The target is a SUF system NifU family Fe-S cluster assembly protein from Chloroflexota.

Target sequence: MAESGLLEDLYREIILDHYRQPRNRDAAIEPTCSADGANPLCGDQVRIDVALDGDVIRNISFSGQGCSISQASASMMTEYVKGRTTAEALGGVDAFQQMMLTGEAPEIDGFDDIASLVGVAKFAARVKCASLGWKTLAQALAEGGGTVTTEDGSR

Starting minibinder, 65 residues: PPFPFEYFKGMTPEEVFENFEEFKKEYKENGGSKEEYEEVLSYFFDYFLENDGELFDRFVELANQ

Here is the predicted structure of the unmutated complex.
Amino acid sequence: MAESGLLEDLYREIILDHYRQPRNRDAAIEPTCSADGANPLCGDQVRIDVALDGDVIRNISFSGQGCSISQASASMMTEYVKGRTTAEALGGVDAFQQMMLTGEAPEIDGFDDIASLVGVAKFAARVKCASLGWKTLAQALAEGGGTVTTEDGSR
Amino acid sequence: PPFPFEYFKGMTPEEVFENFEEFKKEYKENGGSKEEYEEVLSYFFDYFLENDGELFDRFVELANQ
């Protein structure tokens, strides 16, 4: 009964925390694979850099510009996948996509902050913002023989 | 963002919410571009997310009705 009102307040605070204090944003890493993503409808742009150690995501960074939802979602995504295998990370991408399609938060260890975005599923334009970082991660891992860029100055 | 920032300047969250309700009513009654409707909804979304948690929850509930 009282769970929905209190939980919704908690979700907003989690989203704002990740937006105002983003994790892994503009982190200096030596990536093994990377991708750029854009949402042409709202102009959001993100770059995901991944440092793999075998099949494990040893480190990850996001950069770019976007709305509060796209930035918060990227922050949550990087915190979730850091230290996980690429297979686990791609499973997270699929789980996030299902949450946006169904409006139901999955029961997955480590998804607690990400579940705060479940209400976004009701807003088609915000789903695109929330999904951008996750789709860009999947692209980076799919292109995974990538170019490792050690020189700063390319963005 | 250019439009909602200046449009909402000087308004209370309650006044912004009244504007959202009028905007939604006009769209339901008169129609219009779905893309423009969703774009304007996104400005209200961003406003309430940052400025008023109770109205944010109400906005999220109503925006898809």

All structures, and all judgments of whether a swap helps, harms or preserves binding, are computed rather than measured.

Round 1 applies Y43N+F56Y to the starting design, and the variant is predicted to bind worse. In the binder, Y43 of helix 3 has no lasting target contact, while F56 of helix 4 rests against target R12. The variant cannot be placed reliably on the target, so its contacts are unknown, and neither swap can be blamed alone.

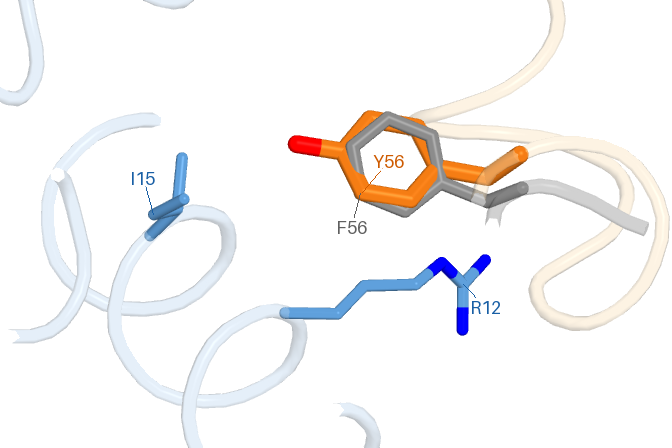
F56Y near target R12 and I15, with the old side chain gray, the new one orange and target residues blue. These views use one predicted model apiece and draw its polar contacts as dashes; some don't hold up in repeat predictions, and the text doesn't count them.

Round 2 tries L41R in binder helix 3, giving what is expected to be a weaker binder than the start. The leucine has no steady partner on the target, and no dependable complex emerges with arginine. The contacts do not explain the loss.

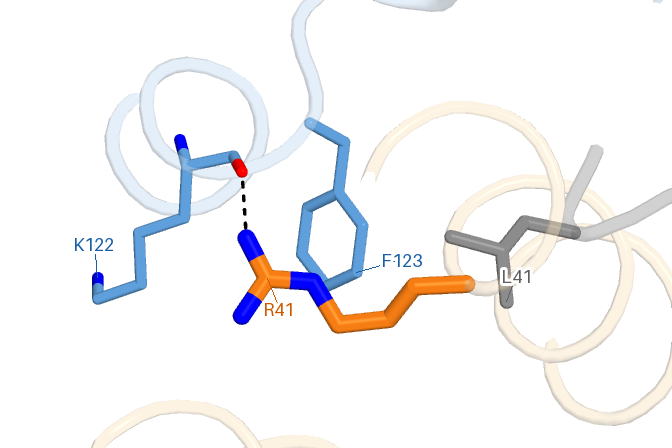
Binder L41R beside target K122 and F123.

In round 3, S42D is predicted to bind worse, so the starting design remains the current lead. Binder S42, in helix 3, only grazes target R126. An aspartate might seem a natural partner for that arginine, but the variant has no trustworthy pose to support such a pairing.

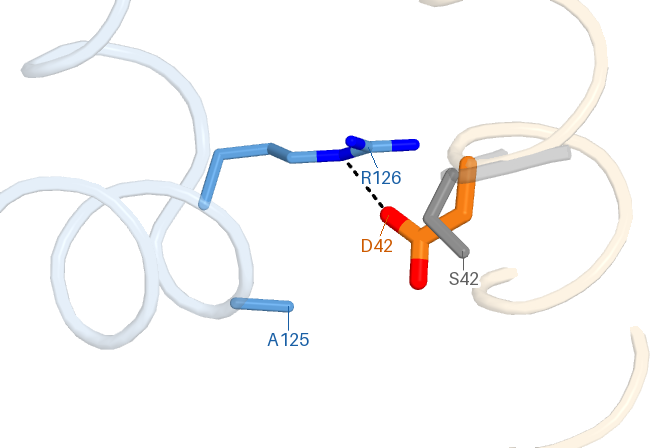
S42D with target A125 and R126.

Round 4 combines F5K+E39M+F56Y+V60M, and the result is predicted to bind better. Binder positions 5 (helix 1) and 39 (helix 3) lack steady target contacts before and after. In helix 4, Y56 lies against target R12 as the phenylalanine did, while M60 keeps the valine's contact with target F123 and also reaches G119. Binder L49 gains contact with target I69. The longer, flexible methionine may fill the interface more fully, though no swap is tested alone. All four pass into the current lead.

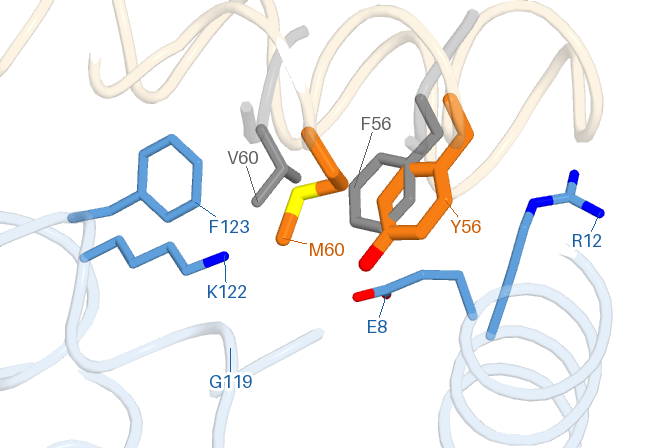
V60M and F56Y among target E8, R12, G119, K122 and F123.

Round 5 makes the swap S42G, which is expected to yield a stronger binder and is kept. In the lead entering this round, S42 touches target R126 and hydrogen bonds to it. Glycine bonds to R126 through its backbone, and binder E50 gains contact with target S68. Removing the side chain may let helix 3 settle more snugly, which would also fit the poor result with the larger aspartate.

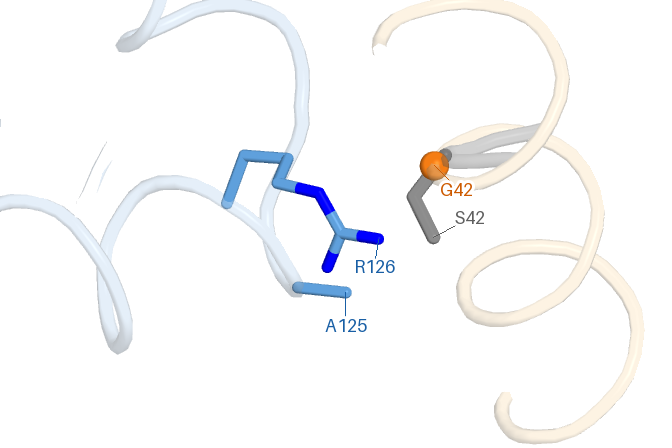
S42G next to target A125 and R126.

Round 6 tests L41R on the current lead, and predicted binding stays about the same. Binder L41 by now rests on target F123. Arginine preserves that contact and adds a hydrogen bond to the backbone of target K122, while binder E38 gains one to the backbone of target A124. The added bonds bring no clear benefit, and leucine stays. The contrast with round 2 suggests that a swap's effect depends on the surrounding design.

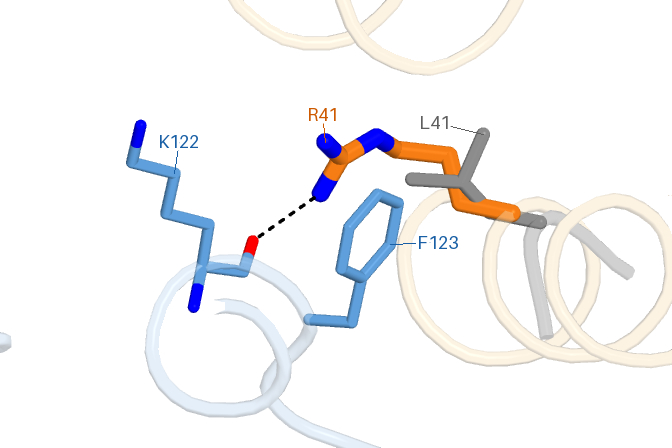
Binder L41R with target K122 and F123.

With G53Y, the round 7 variant is predicted to bind far worse. Binder G53, in helix 4, lies at the edge of contact with target D9 and R12, and the tyrosine leans against R12. That added contact does not explain the loss, although a bulky ring may be hard to accommodate where the helix leaves the preceding loop.

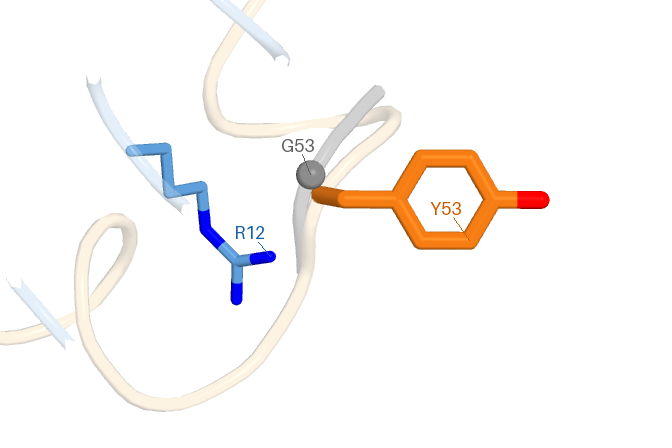
G53Y beside target R12.

Round 8 introduces E38Y+D57Y+F59W+A63L, and a far weaker binder is expected. In the current lead, E38 brushes target A124 and A125, D57 sits near the like-charged target D9, and F59 and A63 both meet target F123. The variant has no reliable pose. Enlarging two side chains around F123 may crowd it, but the four effects cannot be separated.

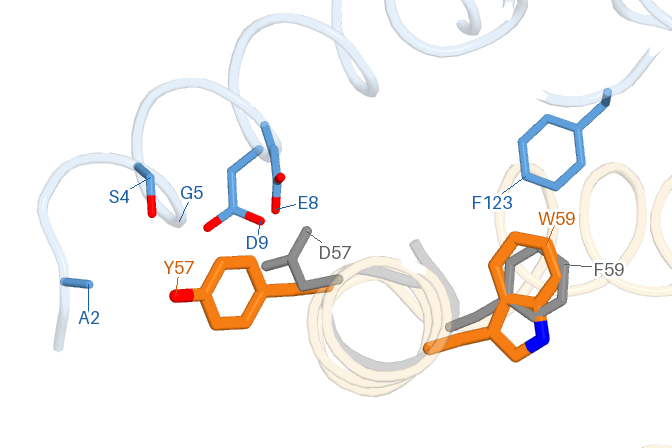
D57Y and F59W with target residues including G5, E8, D9 and F123.

Round 9 brings L41I, which is predicted to bind about as well as the current lead and is not adopted. Leucine and isoleucine both lie against target F123, so this nonpolar contact seems to tolerate a change in branching.

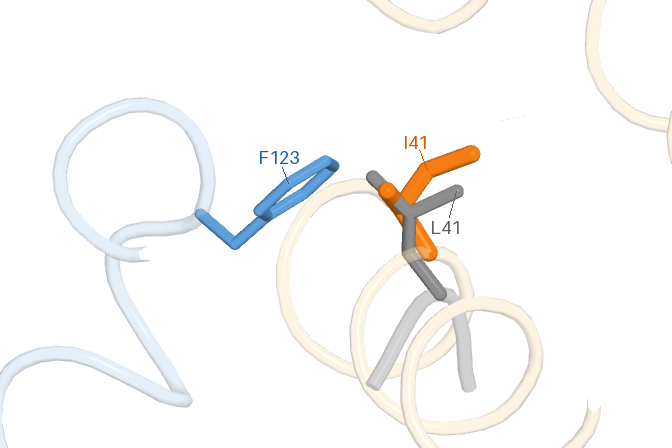
Binder L41I beside target F123.

Round 10 pairs M39W+G42Q in helix 3, and the design is predicted to bind far worse. Binder M39 only skims target A125, whereas G42 makes the backbone hydrogen bond to target R126. No credible complex is found for the variant. The loss fits a need for a small residue at position 42, but the bulky tryptophan may also be responsible.

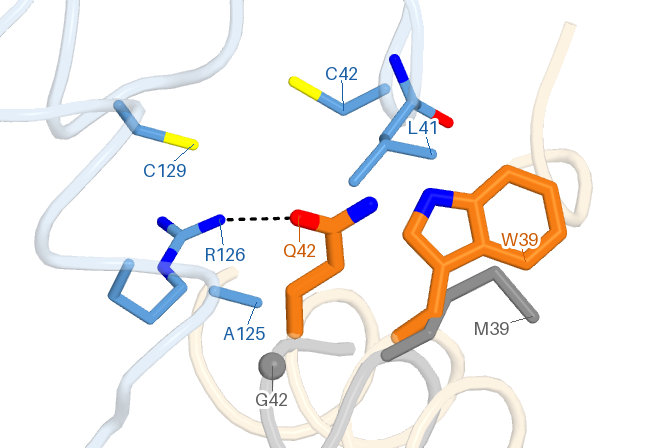
M39W and G42Q near the target's L41, C42, A125, R126 and C129.

In round 11, D52Y is expected to make a much weaker binder. Binder D52, in the loop between helices 3 and 4, has only marginal contact with target R12, and the variant's placement is too uncertain to interpret. Aspartate may support the turn or complement the arginine's charge, but the contacts do not settle this.

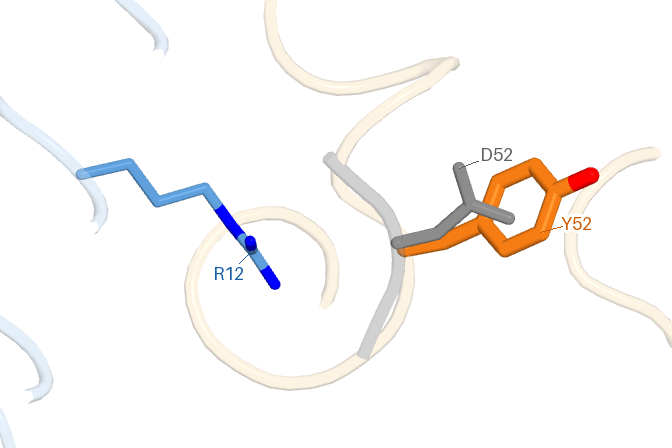
D52Y near target R12.

Round 12 reverses a charge in helix 4 with D57K, and the variant is predicted to bind better. The aspartate held a negative charge close to target D9. Lysine forms a salt bridge with D9 and lies against both it and target G5. Turning repulsion into attraction is the likely reason for the gain, and K57 joins the current lead.

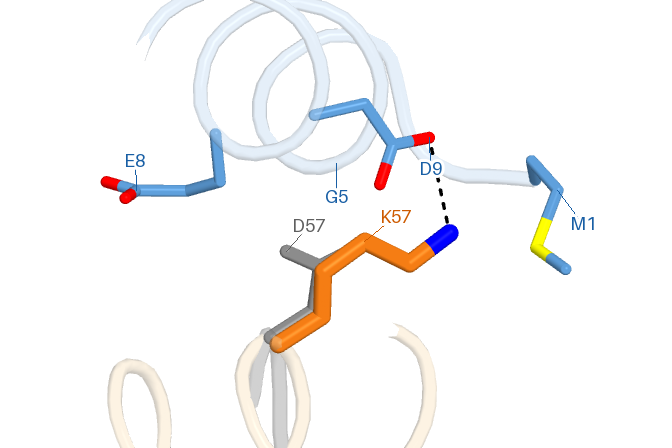
D57K with target M1, G5, E8 and D9.

Round 13 tries M60N, leaving predicted binding essentially unchanged. Binder M60 touches target E8, G119 and F123. Asparagine retains F123, loses G119 and hydrogen bonds to E8. Elsewhere, binder K57 meets E8 and binder E50 gains a backbone hydrogen bond to target R20. The new interactions may offset the lost packing, and the current lead keeps methionine.

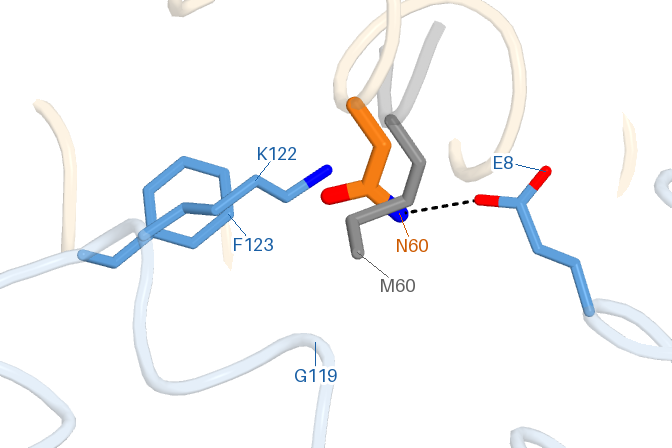
M60N among target E8, G119, K122 and F123.

In round 14, E50K is predicted to bind worse. Binder E50, in helix 3, touches target S68 and hydrogen bonds to it. Lysine rests on target Y19 instead, while binder K57 gains contact with target E8. These contacts apparently do not replace the bond to S68, whose hydroxyl suits an acceptor such as glutamate.

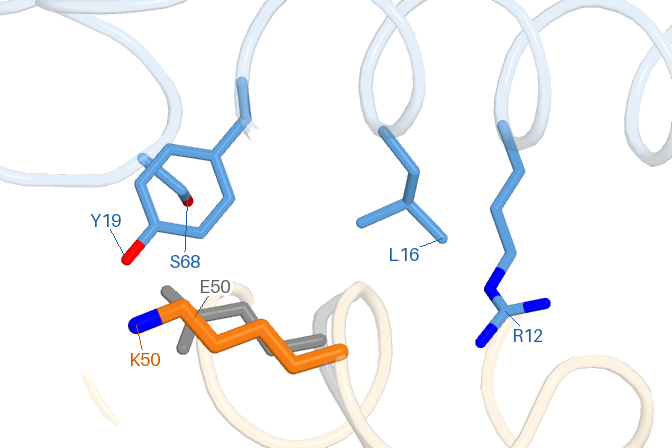
E50K with target R12, L16, Y19 and S68.

Round 15 applies K5Q+N64H, and the design is expected to be a stronger binder. Binder position 5 still has no steady target contact. In the binder's terminal loop, N64 touches only target K122, whereas histidine also hydrogen bonds to the K122 backbone and reaches target F123. Binder E50 gains a backbone hydrogen bond to target R20, and K57 meets target E8. The histidine ring offers a plausible explanation, but its effect is not isolated from that of K5Q. Both swaps are carried forward.

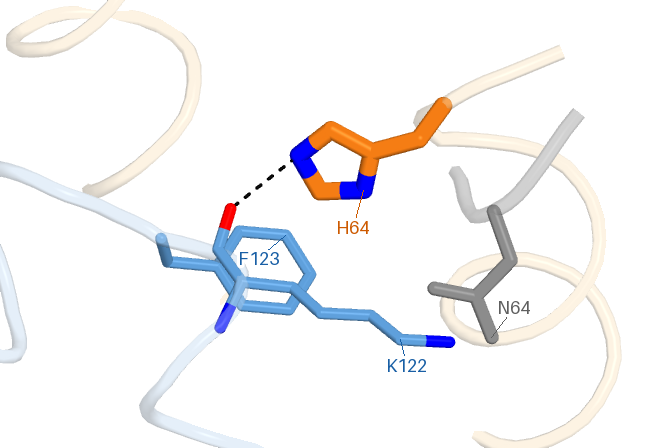
N64H beside target K122 and F123.

Round 16 makes the swap F59Q, and the variant is predicted to bind far worse. Binder F59, in helix 4, lies against target F123, and with glutamine no reliable pose is found. A polar amide probably cannot replace the packing between two aromatic rings.

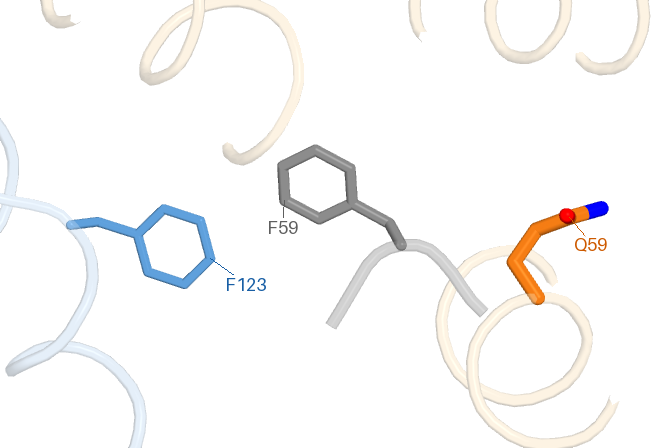
F59Q near target F123, with the variant laid onto the earlier design's pose.

The best design overall comes from round 15 and is predicted to bind far better than the start, from which it differs by F5Q+E39M+S42G+F56Y+D57K+V60M+N64H.

Final sequence: PPFPQEYFKGMTPEEVFENFEEFKKEYKENGGSKEEYEMVLGYFFDYFLENDGELYKRFMELAHQ

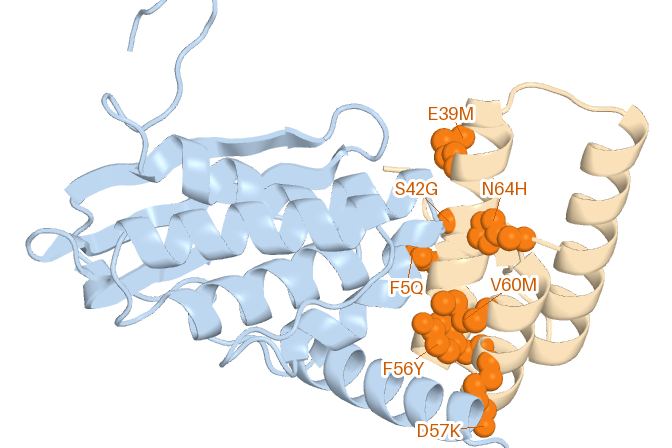
The final complex, with the target pale blue, the binder pale orange and side chains that differ from the start as orange spheres.

The predictions favor a binder that surrounds target F123 with largely nonpolar side chains, here L41, F45, F59, M60 and A63, with H64 also reaching the backbone of target K122. Phenylalanine is favored at 59, whereas 41 accepts isoleucine and 60 accepts asparagine. At target R126, the favored arrangement is glycine at binder position 42, packing from F45 and a salt bridge from D46. Binder L49 covers target R12, I15 and I69, and the aromatic Y56 also meets R12. The roles of F45, D46 and L49 rest on modelled contacts alone, since none is swapped.

Among polar contacts, the predictions favor lysine at 57 facing target D9 and glutamate at 50 facing target S68. They argue against a negative charge at 57, lysine at 50, glutamine at 59, larger residues at 42, and tyrosine at 52 or 53.